The starting design is a 77-residue minibinder that lays its third and fourth helices against a mostly helical patch of its target, a LuxR C-terminal-related transcriptional regulator from Streptomyces (possibly one domain of it).

Target sequence: MTTCLVWVAGTLVRIAGDVGDLRSAGALVGEAAAVLALVPPQPGRTAPPAPQPLTQCQLIVLHQLQQEVPLREIADGLYVSVNTVKSHVRAVYRKLGVSSRAEAVRRARVLGLV

Starting binder: SNMYERLERAFERFMREVRRAKDKKRVAERFAREVERIAKDNPLAQIYAWAIKRAAAKGEVKVVIYIMRALVREFRQ

Backbone model:
Amino acid sequence: MTTCLVWVAGTLVRIAGDVGDLRSAGALVGEAAAVLALVPPQPGRTAPPAPQPLTQCQLIVLHQLQQEVPLREIADGLYVSVNTVKSHVRAVYRKLGVSSRAEAVRRARVLGLV
Amino acid sequence: SNMYERLERAFERFMREVRRAKDKKRVAERFAREVERIAKDNPLAQIYAWAIKRAAAKGEVKVVIYIMRALVREFRQ
Repeated sequence: MTTCLVWVAGTLVRIAGDVGDLRSAGALVGEAAAVLALVPPQPGRTAPPAPQPLTQCQLIVLHQLQQEVPLREIADGLYVSVNTVKSHVRAVYRKLGVSSRAEAVRRARVLGLV
Repeated sequence: SNMYERLERAFERFMREVRRAKDKKRVAERFAREVERIAKDNPLAQIYAWAIKRAAAKGEVKVVIYIMRALVREFRQ
């Protein structure tokens, strides 16, 4: 959840920097702030692991795995540490029953997750 | 994907409708609900849809368009 929220907020801020209309840029920053307000203060401490399908953040990481770029580049784009991305990748592999990035992407496409 | 194609078609319809509309806020709010329905099973798309719905409720049509462009790009094949 938190990685997904941070990702969208970051995207909205990047868009705000590119628009030529100051009013729209301010509004986009406002929407980014609203998205960030959904982030818990201590996201890593609050929930036990759930026996769940992929979390929203795990789906974001899975989507990024299609790009054939190093995990560090994915982490940079998500504004999180490489270790956070690796943790999500391990969870994705476990939940999909796969052991490689290529398998994860193929399984995700078969299941309609990406 | 099926969701991506549905998002693109909905956005194309919205762009045509909003240009002609006298009440652009009402058109944007209807569009935001359609995006929410299309995104219902994708957590990342749901966050974009939430932001679109907020912008539409404020009548910020340009902002709706900017956020929707980002959403479509996120899932572009």

On binder helix 3, Leu44, Ile47, Tyr48 and Trp50 cover a largely nonpolar surface, while Arg54 and Lys58 form salt bridges with target Glu31. On helix 4, Val63, Tyr66 and Ile67 gather around target Leu28, Lys62 pairs with target Asp21, and Glu74 hydrogen-bonds to target Trp7.

All structures and binding outcomes here are computed, not measured. Each candidate mutates the reference, the best binder so far, and is compared with it. Mutations carry forward only when a candidate becomes the reference.

Q: What is the expected binding outcome of Leu44 to Phe with Phe75 to Tyr? Leu44 rests on target Trp7; Phe75, on helix 4, has no lasting target contact.

A: Probably greatly diminished binding. Phe44 meets target Cys4, Trp7 and Val8, but the binder shifts and Glu74 loses its hydrogen bond to target Trp7. The larger ring may disturb the fit, though neither mutation is tested alone.

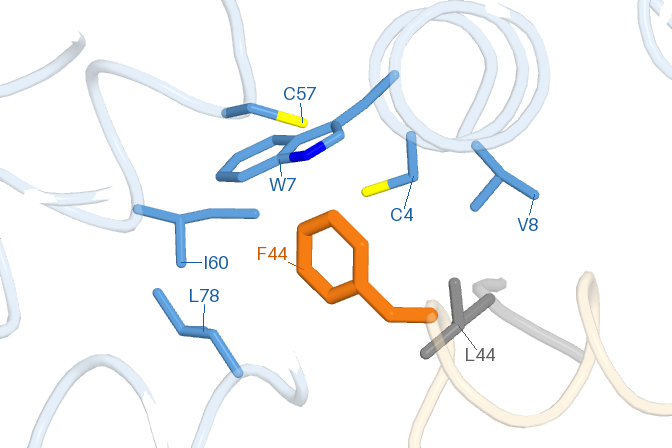
Leu44 to Phe, with the old side chain gray, the new one orange, and target residues including Cys4, Trp7 and Val8 blue. Dashes in these pictures mark polar contacts in a single prediction; the text goes by what most predictions agree on, which may be fewer bonds.

Q: Tell me if Lys58 to Ala with Lys62 to Ala compromises binding. These lysines pair with target Glu31 and Asp21, respectively.

A: Yes, predicted binding is severely compromised, and no reliable bound arrangement emerges. Alanine cannot form either salt bridge, which suggests that one or both help position the binder.

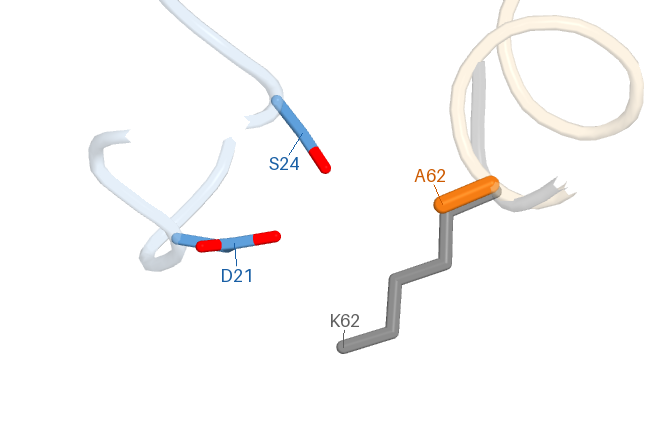
Lys62 to Ala, overlaid on the reference pose near target Asp21 and Ser24.

Q: Choose one label for Pro43 to Val with Ile67 to Leu: beneficial, detrimental, or neutral. Pro43, early in helix 3, has no regular target partner; Ile67 touches target Leu12 and Leu28.

A: Strongly detrimental, by prediction. The binder's placement becomes uncertain, so contacts cannot explain the loss. Altered branching at 67 or a changed helix start could contribute.

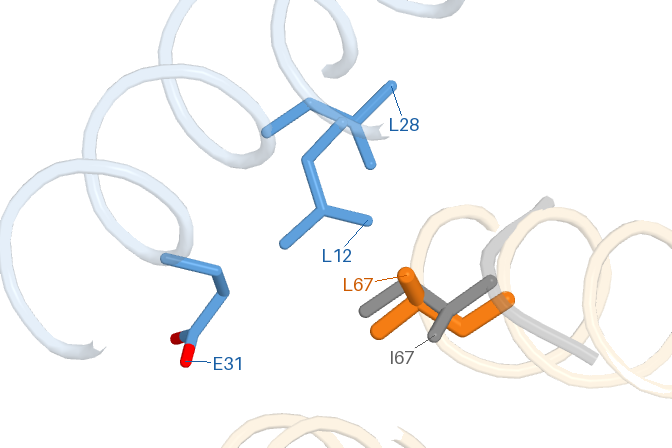
Ile67 to Leu, overlaid on the reference pose near target Leu12, Leu28 and Glu31.

Q: What is expected from Ile47 to Val with Tyr66 to Val? Ile47 nestles among target Cys4, Leu5, Val8 and Val35; Tyr66 covers target Val19, Ser24 and Leu28.

A: Much weaker predicted binding. The binder docks differently, with Val47 on target Gly10 and Val13 and Val66 on target Leu22. Shrinking both side chains may leave too little packing at the original site.

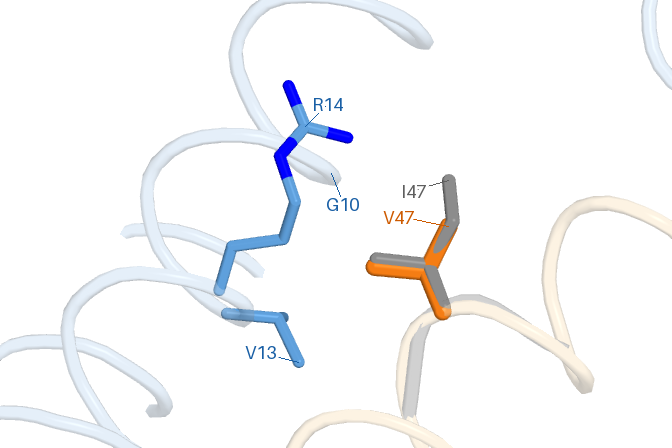
Ile47 to Val near target Gly10, Val13 and Arg14, with the reference overlaid on the new pose.

Q: Does Tyr48 to Phe with Phe75 to Asp compromise binding? Tyr48 lies against target Val8 and Thr11; Phe75 makes no consistent contact.

A: Yes, modelled binding is weaker. Phe48 keeps both partners and adds target Trp7, which loses its hydrogen bond to binder Glu74. The missing hydroxyl may matter, or a charge at 75 may unsettle helix 4.

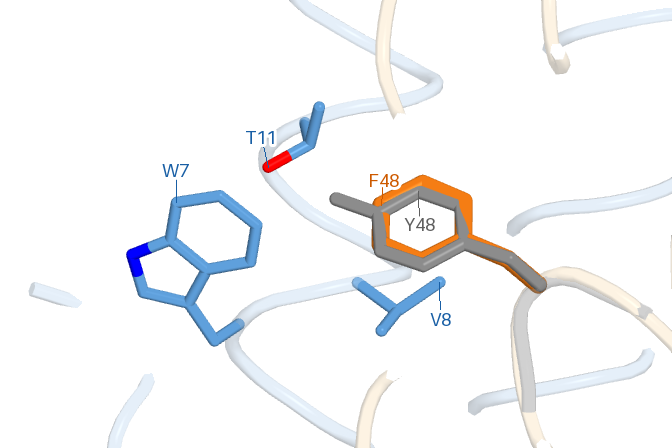
Tyr48 to Phe beside target Trp7, Val8 and Thr11.

Q: Is Leu44 to Ile with Ile47 to Thr beneficial, detrimental, or neutral? Leu44 touches target Trp7, and Ile47 touches target Cys4, Leu5, Val8 and Val35.

A: Predicted to be highly detrimental. The candidate finds no convincing placement. Threonine's hydroxyl is plausibly costly to bury among nonpolar residues, although the new branching at 44 could also matter.

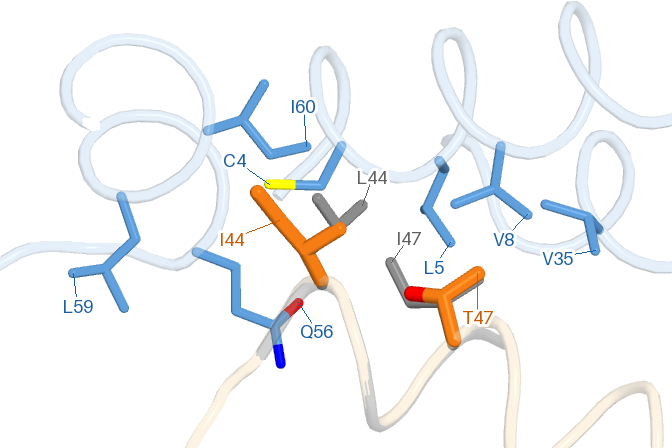
Leu44 to Ile and Ile47 to Thr, overlaid on the reference pose near target Cys4, Leu5, Val8 and Val35.

Q: How should Ile52 to Tyr with Tyr66 to Asp affect binding? Ile52, on helix 3, has no stable target contact; Tyr66 spans target Val19, Ser24 and Leu28.

A: Binding is expected to fall sharply. Asp66 keeps only target Leu28, binder Ile67 loses both its partners, and Tyr52 gains none. A short, charged side chain probably substitutes poorly for a ring on this mostly nonpolar patch.

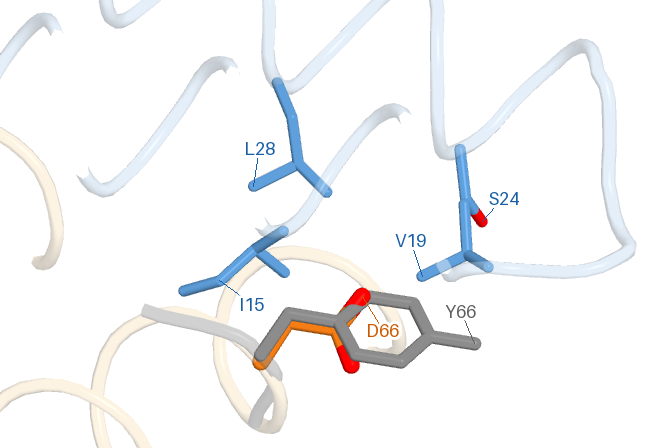
Tyr66 to Asp near target Val19, Ser24 and Leu28, with the reference overlaid on the new pose.

Q: Tell me if Tyr48 to Asn with Trp50 to Tyr compromises binding. Tyr48 contacts target Val8 and Thr11; Trp50 covers target Ala34, Val35 and Leu38.

A: Yes, heavily, in the prediction. The binder shifts, Asn48 hydrogen-bonds to target Gln56, and Tyr50 retains only target Leu38. The new bond seems not to repay the lost nonpolar coverage.

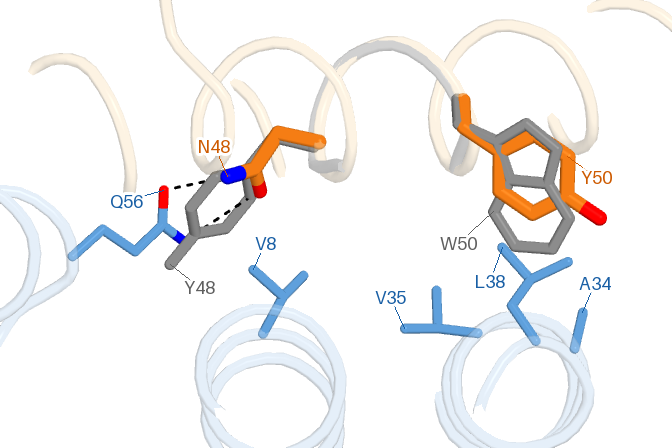
Tyr48 to Asn and Trp50 to Tyr near target Val8, Leu38 and Gln56, with the reference overlaid on the new pose.

Q: Label Tyr48 to Phe with Tyr66 to Asp: beneficial, detrimental, or neutral. The first ring meets target Val8 and Thr11, the second target Val19, Ser24 and Leu28.

A: Very detrimental, as computed. Phe48 preserves its contacts, but Asp66 reaches only target Leu28, and binder Lys62 loses its salt bridge. This points toward position 66 without isolating it.

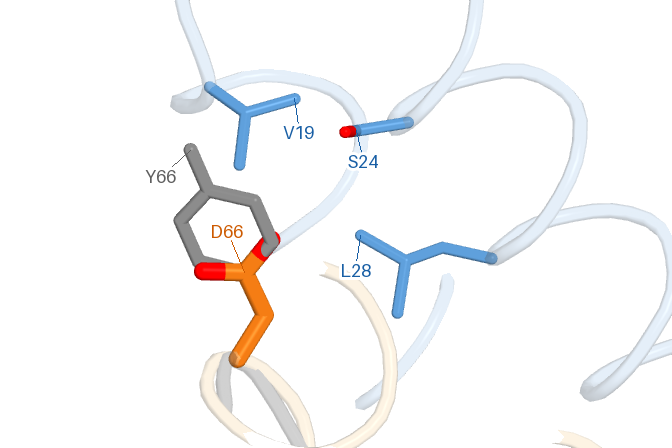
Tyr66 to Asp beside target Val19, Ser24 and Leu28, with the reference superimposed on the new pose.

Q: What is the expected outcome of Asn42 to Gln with Glu60 to Trp? Both sit in loops; Asn42 has no persistent target partner, and Glu60 lies near the similarly charged target Glu31.

A: Probably far weaker binding, with no dependable pose predicted. Removing a repulsion might seem helpful, and the contacts leave this result unexplained.

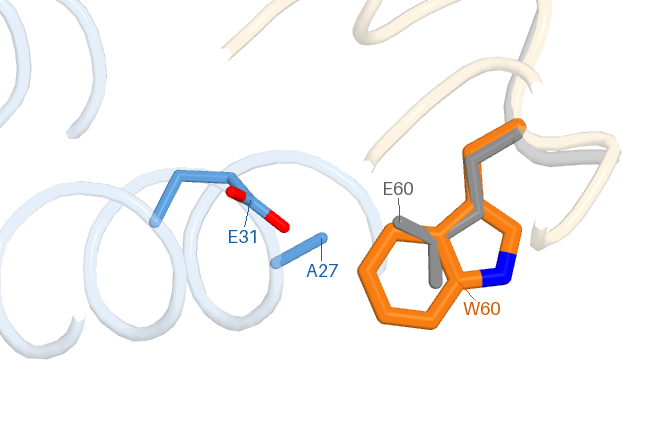
Glu60 to Trp, overlaid on the reference pose near target Ala27 and Glu31.

Q: Does Tyr48 to Leu with Trp50 to Leu compromise binding? Together these rings cover target Val8, Thr11, Ala34, Val35 and Leu38.

A: Yes, predicted binding drops steeply, and the docking becomes uncertain. Leucine is still nonpolar, so one or both positions probably need the breadth of a ring.

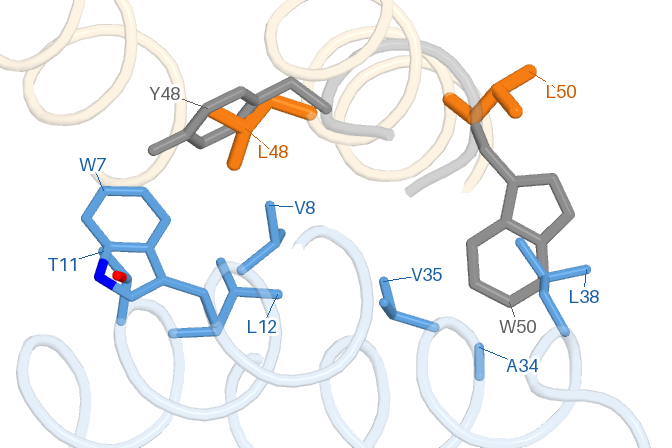
Tyr48 to Leu and Trp50 to Leu near target Val8, Thr11, Ala34, Val35 and Leu38.

Q: Is Trp50 to Leu with Glu74 to Arg beneficial, detrimental, or neutral? Trp50 lies over target Ala34, Val35 and Leu38; Glu74 leans on and hydrogen-bonds to target Trp7.

A: Severely detrimental, according to the prediction. No trustworthy complex results. Leucine offers less surface and arginine's side chain cannot accept a hydrogen bond from tryptophan, so either could be responsible.

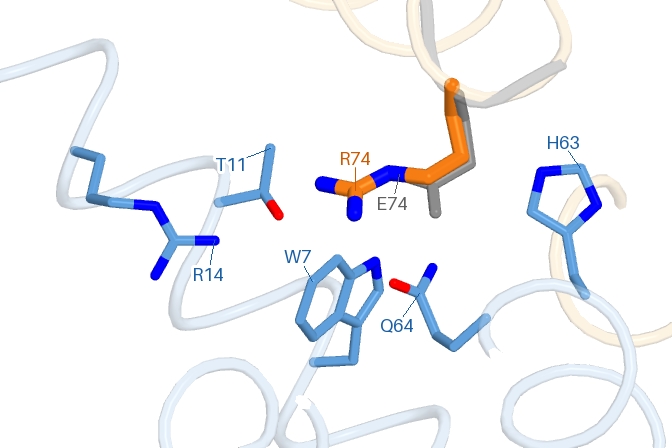
Glu74 to Arg, overlaid on the reference pose near target Trp7, Thr11 and Arg14.

Q: What should follow from Ala51 to Leu with Ile67 to His? Ala51, on helix 3, only grazes target Leu12 and Glu31; Ile67 contacts target Leu12 and Leu28.

A: Diminished binding is predicted. Both new residues meet target Leu12 and Glu31, and Leu51 also reaches target Val35. However, the binder shifts and Arg54 loses its packing against target Glu31. Leucine may be too bulky here, or histidine too polar.

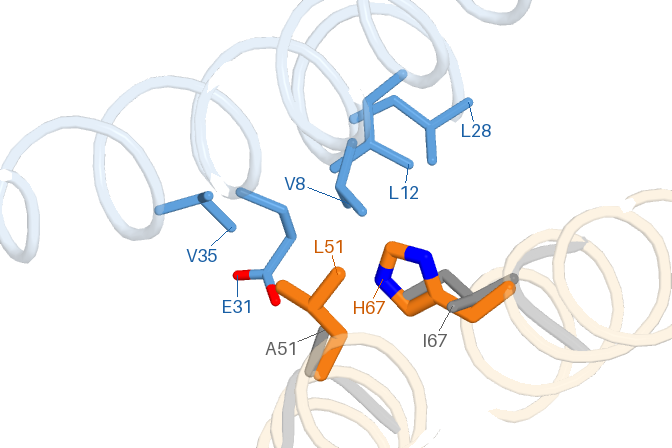
Ala51 to Leu and Ile67 to His near target Leu12, Glu31 and Val35, with the reference overlaid on the new pose.

Q: Tell me if Lys40 to Arg with Ala51 to Val compromises binding. Lys40, on helix 2, makes no sustained target contact; Ala51 just brushes target Leu12 and Glu31.

A: It doesn't; predicted binding strengthens, and this candidate becomes the reference. Val51 presses against target Leu12 and Glu31, while Arg40 gains no partner. As the binder shifts, Tyr48 hydrogen-bonds to target Thr11, Ala70 meets target Ile15, Tyr66 leaves target Leu28, and Arg73 nears the similarly charged target Arg14. Compact valine plausibly fills a gap, though its effect is not separated from that of Arg40.

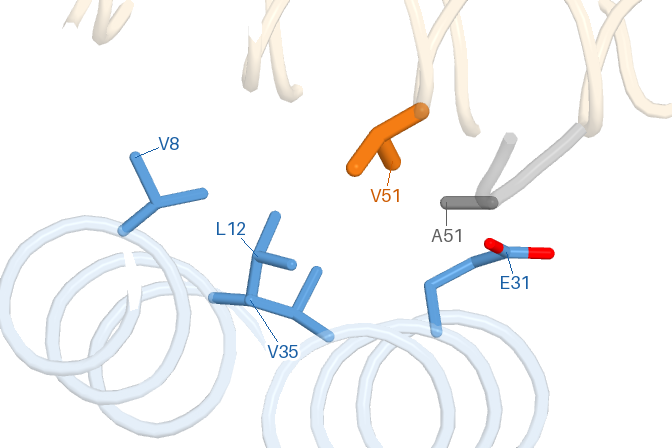
Ala51 to Val among target Val8, Leu12, Glu31 and Val35.

Q: Choose beneficial, detrimental, or neutral for Leu44 to Phe with Tyr66 to Asp. Leu44 now touches target Cys4, Trp7, Val8 and Tyr79; Tyr66 touches target Val19 and Ser24.

A: Detrimental, as modelled. Phe44 trades target Val8 for Ile60 and Leu78, and Asp66 keeps only target Val19. Binder Glu74 gains a salt bridge to target Arg14, apparently too little to offset the lost ring at 66 or the extra bulk at 44.

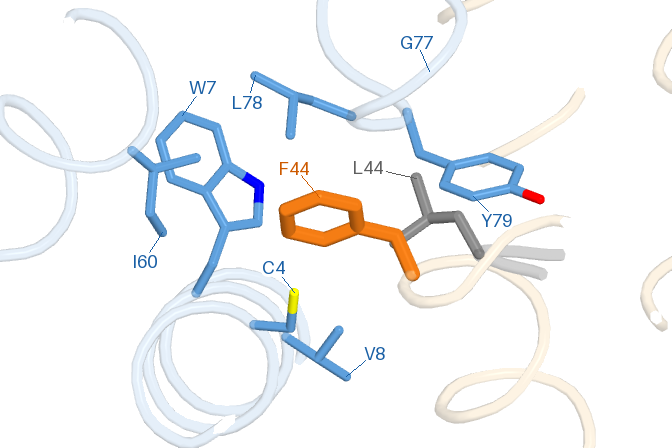
Leu44 to Phe among target Cys4, Trp7, Ile60, Leu78 and Tyr79.

Q: What is expected from Tyr66 to Ser with Glu74 to Arg? Tyr66 covers target Val19 and Ser24. Glu74 touches target Trp7 and Val80, with a hydrogen bond to that tryptophan and a backbone one to target Thr84.

A: Weaker predicted binding. Ser66 only skims target Ile15 and Val19, Arg74 touches target Trp7 without either hydrogen bond, and binder Lys62 loses its salt bridge. Both ends of helix 4 probably loosen their hold.

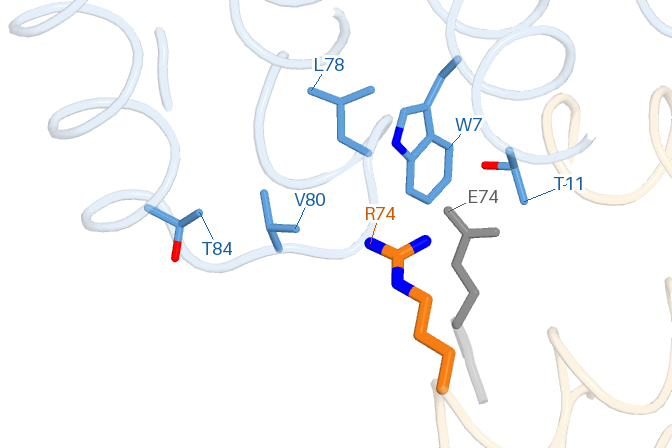
Glu74 to Arg near target Trp7, Val80 and Thr84.

Q: Does Arg76 to Tyr with Gln77 to Asp compromise binding? These tail residues make backbone hydrogen bonds to target Ser81 and Asn83, respectively.

A: No, predicted binding is about the same, and the reference stays. Tyr76 has no lasting contact and Asp77 scarcely reaches target Asn83, suggesting that the tail's bonds contribute little.

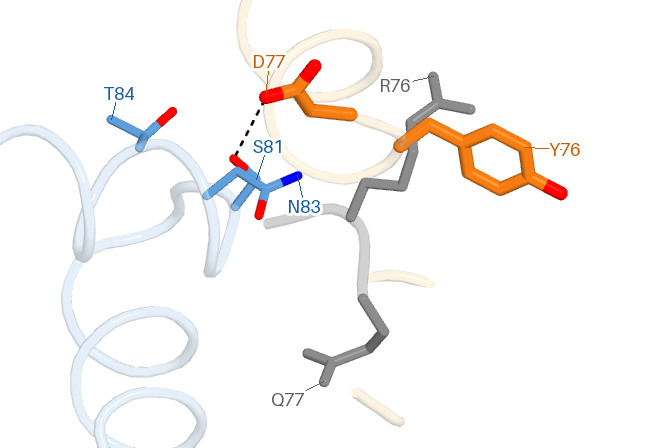
Arg76 to Tyr and Gln77 to Asp near target Ser81, Asn83 and Thr84, with the reference overlaid on the new pose.

Q: Is Ile47 to Val with Ile67 to Val beneficial, detrimental, or neutral? Ile47 sits among target Cys4, Leu5, Val8 and Val35; Ile67 meets target Leu12 and Leu28.

A: Beneficial, by prediction, and this candidate becomes the reference. Val47 keeps the same partners, while Val67 keeps only target Leu12. Binder Leu44, Val63 and Ala70 lose touch with target Val8, Leu28 and Ile15, respectively, so the contacts do not explain the gain. Smaller side chains with similar branching may ease crowding. Since Val47 is tolerated here, its earlier loss may owe more to the accompanying Tyr66 to Val.

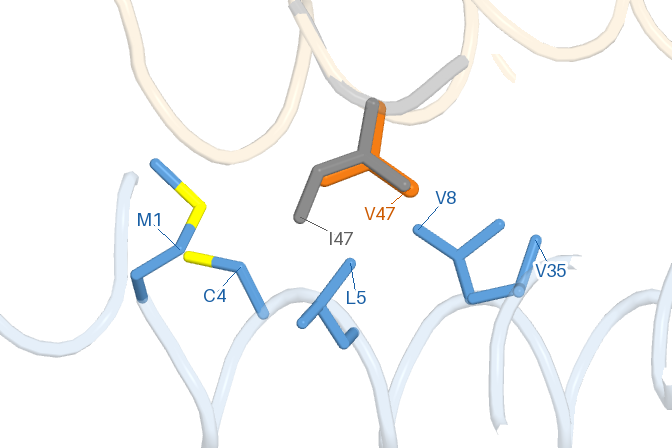
Ile47 to Val among target Cys4, Leu5, Val8 and Val35, with the previous reference overlaid on the new pose.

The best design carries Lys40 to Arg, Ile47 to Val, Ala51 to Val and Ile67 to Val. Its interface is modelled with confidence, and it is predicted to bind far better than the start.

Final binder: SNMYERLERAFERFMREVRRAKDKKRVAERFAREVERIARDNPLAQVYAWVIKRAAAKGEVKVVIYVMRALVREFRQ

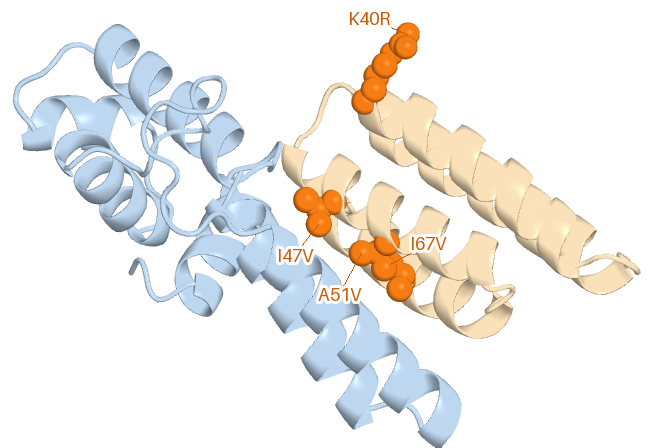
The final complex, with the target pale blue, the binder pale orange, and side chains that differ from the start as orange spheres.

For this target, the predictions favor compact nonpolar side chains at the center of the interface, flanked by aromatic rings. Valine suits binder position 47, against target Cys4, Leu5, Val8 and Val35, and positions 51 and 67, against target Leu12. Around them, Leu44 meets target Cys4 and Trp7, Tyr48 covers target Val8 and Thr11, Trp50 covers target Ala34, Val35 and Leu38, and Tyr66 covers target Val19 and Ser24. The favored polar contacts join binder Arg54 and Lys58 to target Glu31, Lys62 to target Asp21, and Glu74 to target Trp7.

The predictions disfavor shrinking the aromatic residues, removing the two lysines' salt bridges, reversing the charge at 74, placing phenylalanine at 44, or putting polar side chains at 47 and 67. Because mutations come in pairs, these preferences are inferences. Overall, a well-matched fit appears to matter more than simply adding contacts.